The target was the C-terminal subdomain protein of a tRNA uridine 5-carboxymethylaminomethyl modification enzyme from a Candidatus Acetothermia bacterium, possibly just one domain of the full protein.

Target sequence: MRSEAEIEAKYAGYLAQQERAIKRLRRLEELAIPKDIDYTMFSSLSVEGRELLSRVRPRSFGQATRIPGVSQADLSMFAIYLRR

The starting design was a helical minibinder of 93 residues: GPGPAFFRKVSRIFSLVRREVERIVAQGPLTEEEIRRNAERAGREIAERMDVNAEIVRRALVEALRLGSPPIEVQVDLAQELVELAEARAAAQ

Predicted starting complex, target first:
Amino acid sequence: MRSEAEIEAKYAGYLAQQERAIKRLRRLEELAIPKDIDYTMFSSLSVEGRELLSRVRPRSFGQATRIPGVSQADLSMFAIYLRR
Amino acid sequence: GPGPAFFRKVSRIFSLVRREVERIVAQGPLTEEEIRRNAERAGREIAERMDVNAEIVRRALVEALRLGSPPIEVQVDLAQELVELAEARAAAQ
């Protein structure tokens, strides 16, 4: 017979991780992008990524993630910069 | 600093992480011990294949397995840790 404490401990760890991920997702989506950001300075972005971001000029990271053609590699680099 | 090739490598690492997480979670819910064992095994395999730090990949796998999927936050965390390691090594020289 498994103890209720063992079941609760396993489930609590899972729920805590989900809550942290949800909080990070909300923070990440809400990261503001400066209005005057100069995408030509981002040599780490692909040429296509820089062009798309410059054209659309999203105001938040969440908006950037929804631009077709902006890769996950571009988004991860961009998020690192924005989390400053 | 890291350029586009570095972040393309990070994206390939994350694709491998995602594939492993999908395969593992298809077998059903995981205990913490199962998560750690799978993350250690898959982490070493991916790290050897991609020539990157195994502990960083293992941590990404643990987080993704606990969530049941690898969201973009896990990819960003993986990328951040690899960037920080590269920067720390450059500063030590």

The site on the target was mostly helical, drawing on the stretch from Gln17 to Leu28, on Phe61 and on the stretch from Gln72 to Arg83, with loops supplying Ser43 to Ser46 and Ser71. All structures and binding outcomes here were predictions, with no experimental measurements behind them. Each round made one swap in the best design so far.

## Round 1: Pro4→Val

Pro4 sat in the binder's first helix and had no assignable contacts, because the starting design could not be placed reliably on the target. The Pro4→Val variant was predicted to engage the target about as strongly as the start did. Its placement was also uncertain, and proline stayed.

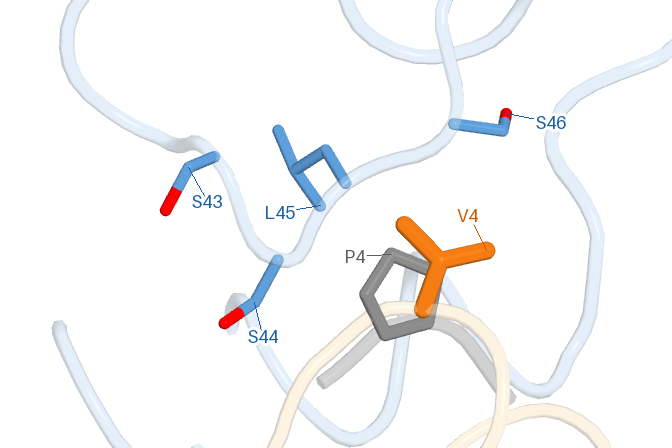
Binder swap Pro4→Val, with the old side chain gray, the new one orange and target residues Ser43 to Ser46 blue. The close-ups each come from a single predicted structure, whose polar contacts are dashed; only those that persist from model to model count as bonds in the text.

## Round 2: Glu73→Lys

This swap reversed a charge in the binder's fourth helix, where Glu73 had no known partner. Summary for Glu73→Lys: a predicted setback. Neither version settled into a trustworthy pose, so contacts could not explain the loss.

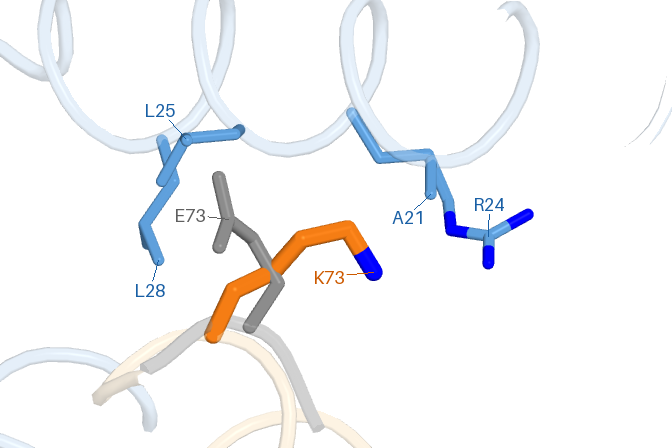
Binder swap Glu73→Lys with target Ala21, Arg24, Leu25 and Leu28.

## Round 3: Pro4→Trp

Binder Pro4, still without defined contacts, was replaced by the largest aromatic residue. The Pro4→Trp variant was one to drop, as it was predicted to bind worse. No dependable interface emerged to show why.

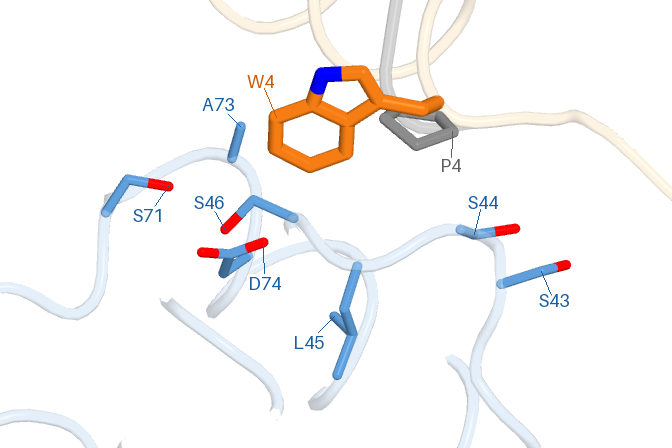
Binder swap Pro4→Trp with target Ser43 to Ser46, Ser71, Ala73 and Asp74.

## Round 4: Thr31→Ser

Thr31 lay in a binder loop with no established target contact, and serine kept its hydroxyl while removing a methyl group. In the model, the Thr31→Ser variant engaged the target about as strongly as the start did. The pose remained unresolved, and the swap was left behind.

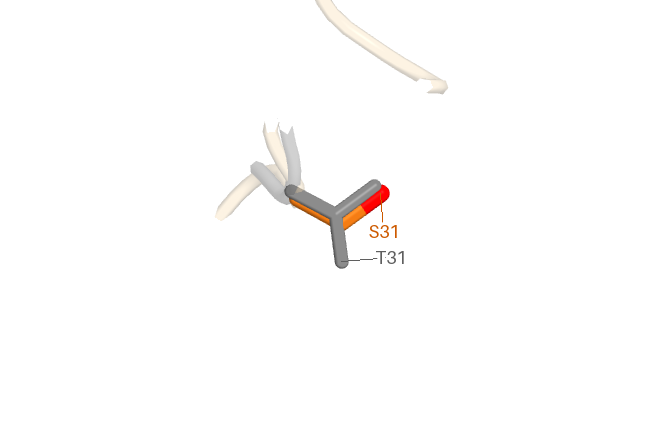
Binder swap Thr31→Ser, with the old binder laid onto the new pose and no target residue near enough to draw.

## Round 5: Leu67→Ser

In the binder's third helix, hydrophobic Leu67, whose partners were unknown, became a small polar residue. Summary for Leu67→Ser: a setback in computed binding. Serine generally supports helices less well than leucine, but without a reliable complex that was only a possible cause.

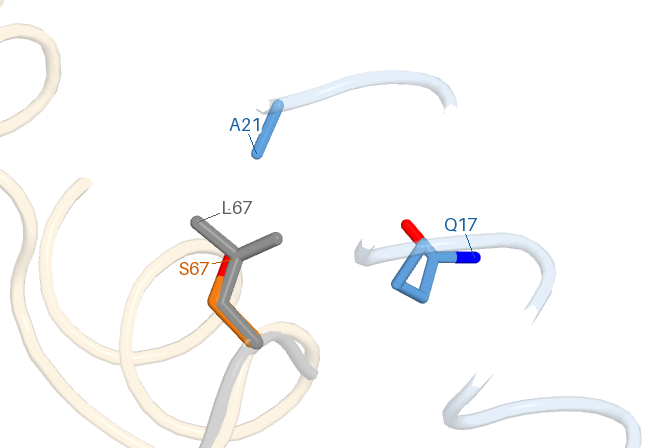
Binder swap Leu67→Ser with target Gln17 and Ala21, the old binder laid onto the new pose.

## Round 6: Pro4→Tyr

Binder Pro4, its surroundings still undefined, next became tyrosine. The Pro4→Tyr variant brought no predicted gain or loss, and the starting design stood. With the placement still in doubt, nothing showed why tyrosine and valine were tolerated here while tryptophan was not.

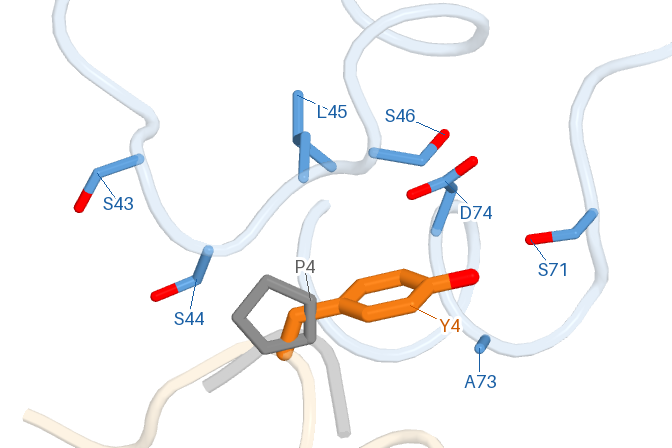
Binder swap Pro4→Tyr with target Ser43 to Ser46, Ser71, Ala73 and Asp74.

## Round 7: Glu73→Phe

Binder Glu73, with no assignable contacts, traded its carboxylate for an aromatic ring. The Glu73→Phe variant was predicted to engage the target far more strongly than the start did, and it became the best design so far.

The binder now took a well-defined pose, with Phe73 resting against target Ala21, Arg24 and Leu25. Alanine, leucine and the hydrocarbon stem of arginine can form a nonpolar patch, which probably suited a ring better than either charged residue, glutamate or lysine.

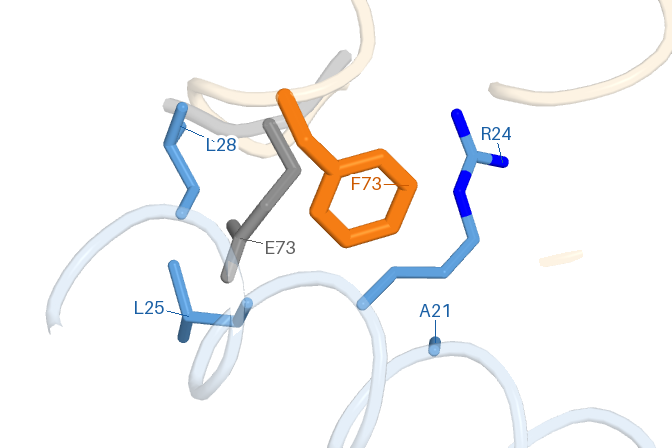
Binder swap Glu73→Phe with target Ala21, Arg24, Leu25 and Leu28.

## Round 8: Leu30→Phe

In the design now carrying Phe73, binder loop residue Leu30 made no lasting contact with the target. Summary for Leu30→Phe: a neutral change in predicted binding, not carried forward. The ring found no steady partner either, suggesting that phenylalanine needed a surface to cover in order to help.

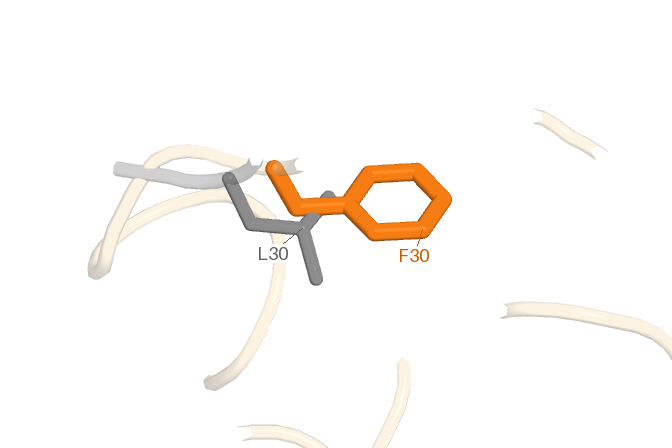
Binder swap Leu30→Phe, with no target residue near enough to draw.

## Round 9: Ile72→Trp

Ile72, in the binder's fourth helix, leaned on target Phe61 and Leu75. The Ile72→Trp variant was dropped, with weaker modelled binding. Tryptophan kept Leu75 but touched target Gln72 in place of Phe61. Its broad ring system may have been too large for the hydrophobic spot that isoleucine occupied.

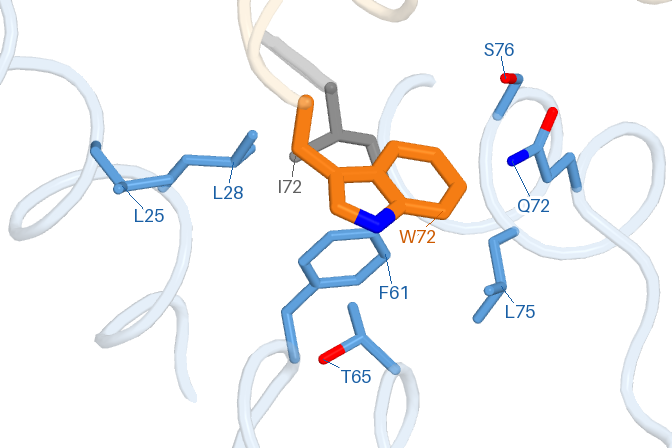
Binder swap Ile72→Trp with target residues including Leu28, Phe61, Gln72 and Leu75.

## Round 10: Asp77→Pro

Asp77, also in the binder's fourth helix, formed salt bridges with target Arg24 and Arg83. The Asp77→Pro variant was predicted to engage the target far less strongly than the best design so far did, and it no longer had a reliable pose.

Proline removed the negative charge, and it also lacks the backbone NH needed for helical hydrogen bonding. Lost charge pairing, a distorted helix or both could have been responsible, and this swap could not separate them.

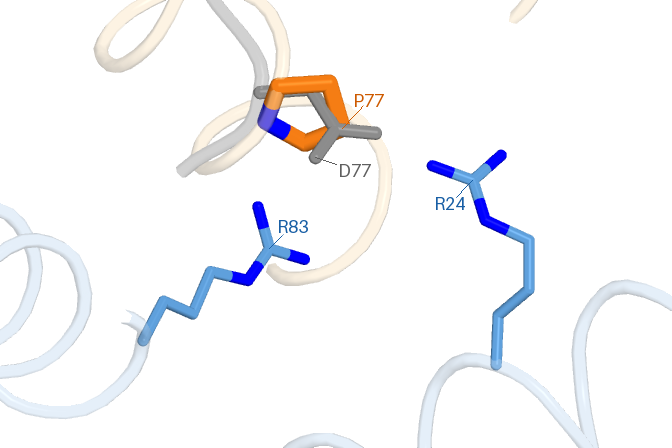
Binder swap Asp77→Pro with target Arg24 and Arg83, the variant laid onto the earlier design's pose.

## Round 11: Phe7→Asn

Phe7, in the binder's first helix, lay against target Ser44, Met77 and Ile80. The Phe7→Asn variant was a keeper, expected to bind better, and Asn7 joined Phe73 in the best design so far.

Asparagine hydrogen-bonded to the backbone of target Ser44 while still touching Met77, and binder Val83 also came against that methionine. Loops often leave backbone groups free for hydrogen bonding, so a small amide plausibly matched this edge of the site better than a nonpolar ring.

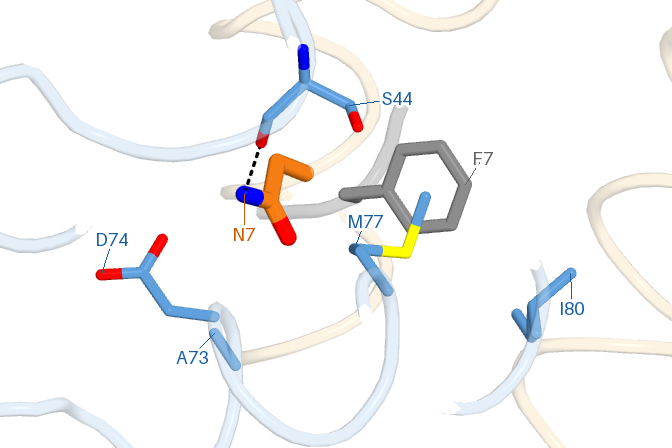
Binder swap Phe7→Asn with target Ser44, Ala73, Asp74, Met77 and Ile80.

## Round 12: Gln80→Glu

Gln80, in the binder's fourth helix, rested on target Ile80, and glutamate offered a similar shape with a negative charge. Summary for Gln80→Glu: a neutral change in the prediction, so glutamine stayed.

Glu80 kept the Ile80 contact and added a salt bridge to target Arg83. The attraction may have been offset by the cost of taking charged groups partly out of water.

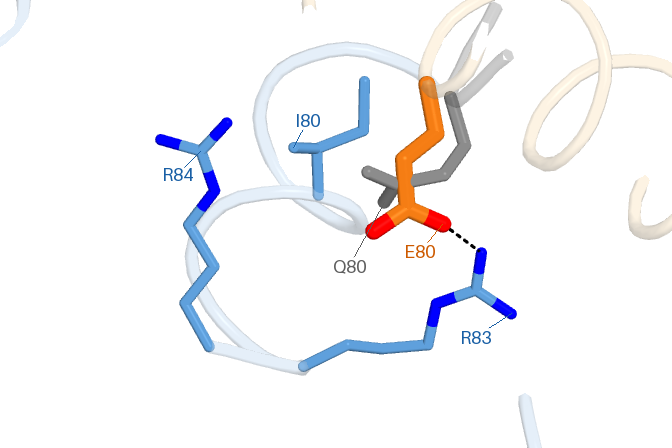
Binder swap Gln80→Glu with target Ile80, Arg83 and Arg84.

## Round 13: Ile72→Leu

Binder Ile72, touching target Phe61 and Leu75, was exchanged for its differently branched isomer. The Ile72→Leu variant was computed to engage the target about as strongly as the best design so far did, and isoleucine remained.

Leucine met target Leu28, Phe61 and Gln72, while binder Val83 lost contact with target Met77. A hydrophobic side chain of the same volume apparently served equally well despite the rearranged contacts.

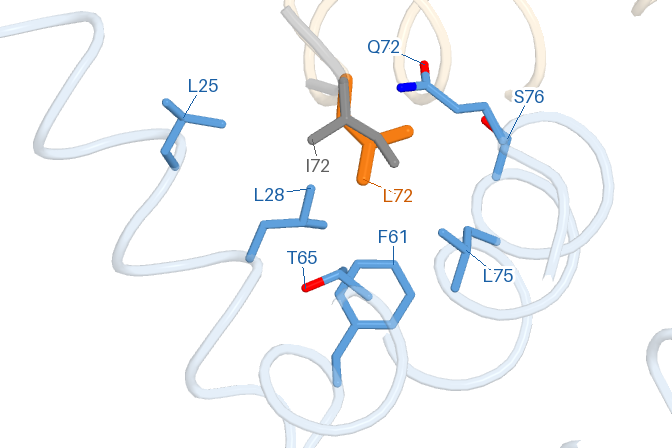
Binder swap Ile72→Leu with target residues including Leu28, Phe61, Gln72 and Leu75.

## Round 14: Val76→Tyr

Val76, in the binder's fourth helix, sat against target Ser76 and Ala79. Summary for Val76→Tyr: a large predicted setback.

Tyrosine kept those neighbours, reached target Leu28, Phe61 and Leu75, and hydrogen-bonded to target Gln72. New contacts appeared elsewhere too, including binder Leu67 with target Gln18. However, binder Ile72 lost Phe61 and Leu75, and binder Gln75 lost its packing against target Gln72. The ring seemed to have crowded its neighbours out of place, so its wider reach did not mean a better fit.

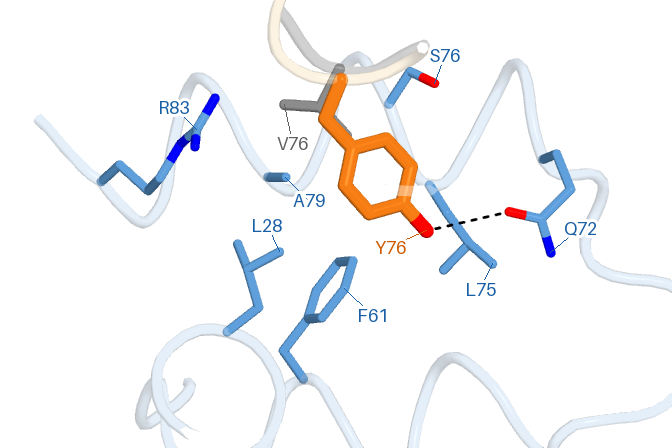
Binder swap Val76→Tyr with target residues including Leu28, Phe61, Gln72, Leu75, Ser76 and Ala79.

## Round 15: Ile72→Val

Binder Ile72, still against target Phe61 and Leu75, was shortened by one carbon. The Ile72→Val variant was one to drop, predicted to bind worse. Valine touched only target Leu28. With tryptophan also worse and leucine level, the position appeared to favor an intermediate size, long enough to reach Phe61 yet compact enough to fit beside it.

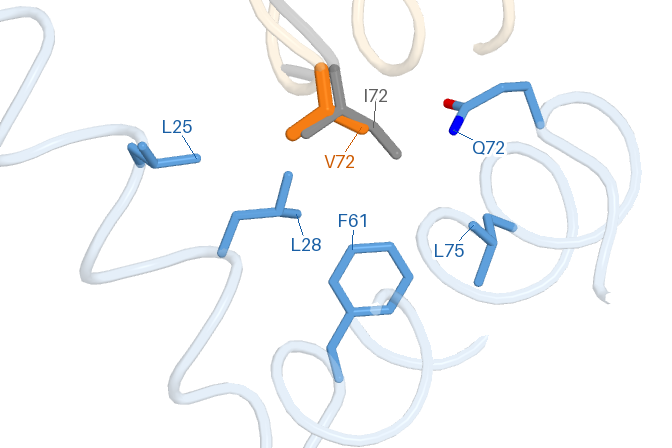
Binder swap Ile72→Val with target Leu25, Leu28, Phe61, Gln72 and Leu75.

## Round 16: Ser11→Glu

Ser11, in the binder's first helix, only grazed target Ala73. The Ser11→Glu variant was predicted to engage the target far more strongly than the best design so far did, and Glu11 was carried forward with Asn7 and Phe73.

Glutamate lay against target Ala73 and hydrogen-bonded to its backbone. Binder Asn7 gained a hydrogen bond to target Asp74, binder Val10 met target Ala73, and binder Phe14 met target Gln72, although binder Ile72 lost target Leu75. Ala73 lay near the start of a target helix, where free backbone NH groups welcome a carboxylate. Glutamate probably capped that end and drew the binder's first helix closer.

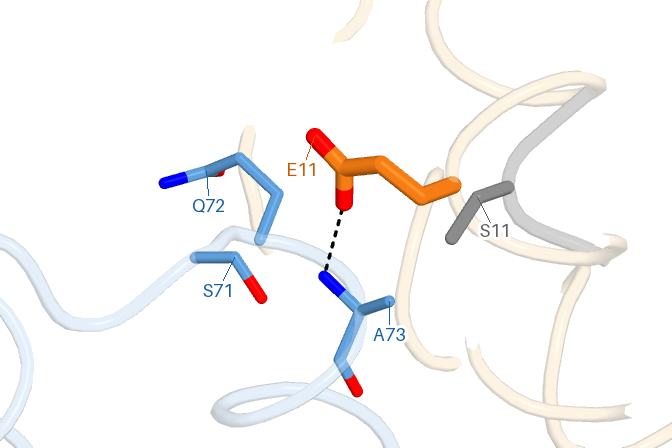
Binder swap Ser11→Glu with target Ser71, Gln72 and Ala73.

## Round 17: Asn7→Glu

Binder Asn7 now hydrogen-bonded to target Asp74 and to the backbone of target Ser44. Summary for Asn7→Glu: a large setback in predicted binding, so asparagine stayed.

Glutamate bonded to the backbones of target Ser46 and Asp74 and pressed against Ala73 and Asp74, bringing its negative charge close to the aspartate's. Binder Val10 lost target Ala73, and binder Gln75 lost its hydrogen bond to target Gln72. Repulsion between the carboxylates likely outweighed the new bonds.

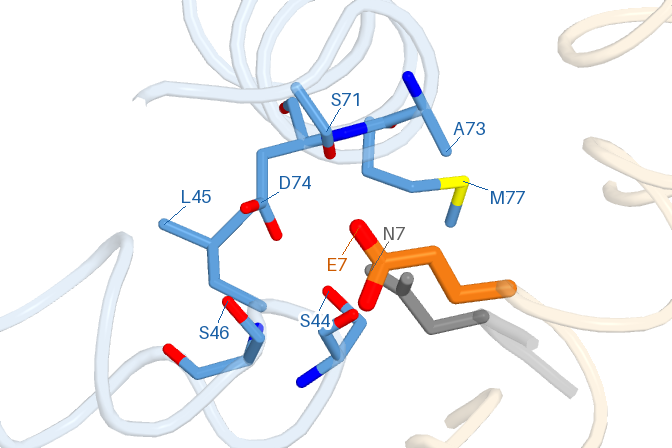
Binder swap Asn7→Glu with target residues including Ser44, Ser46, Ala73 and Asp74.

## What the target wanted from a binder

The best design overall carried Phe7→Asn + Ser11→Glu + Glu73→Phe. It had a confidently modelled interface and was predicted to bind far better than the start.

Final sequence: GPGPAFNRKVERIFSLVRREVERIVAQGPLTEEEIRRNAERAGREIAERMDVNAEIVRRALVEALRLGSPPIFVQVDLAQELVELAEARAAAQ

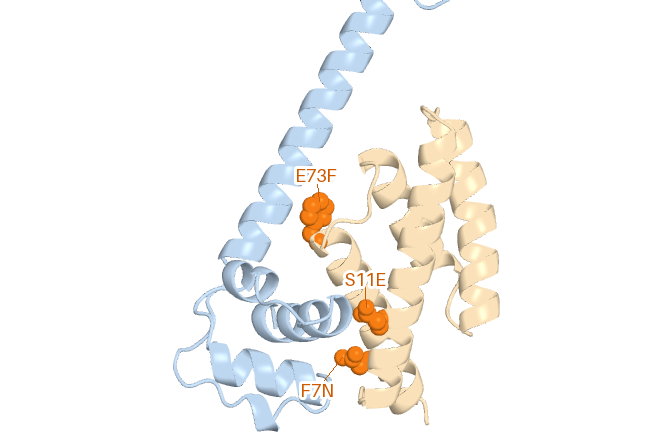
The final complex, with the target pale blue, the binder pale orange and the side chains that differ from the start as orange spheres.

Along the binder's fourth helix, the predictions favored an aromatic ring at position 73 against target Ala21, Arg24 and Leu25, isoleucine or leucine at 72 beside target Leu28 and Phe61, and compact valine at 76 facing target Ser76 and Ala79. Binder Asp77 paired with target Arg24 and Arg83, and Glu63 from the binder's third helix also paired with Arg24. Binder Gln75, Gln80 and Val83 met target Gln72, Ile80 and Met77, respectively, with glutamate an equal option at 80.

Along the first helix, the predictions favored a neutral amide at position 7 between target Ser44 and Asp74, and glutamate at 11 to reach the backbone of target Ala73. Binder Phe6, Val10 and Phe14 supplied the surrounding packing, though, like Glu63, Gln75 and Val83, they were never varied.

The predictions disfavored a charge at binder position 73, tryptophan or valine at 72, a bulky ring at 76, proline at 77 and an acid at 7 beside target Asp74. They favored nonpolar side chains sized to their patches, together with polar groups that reached the target's backbone without meeting a like charge.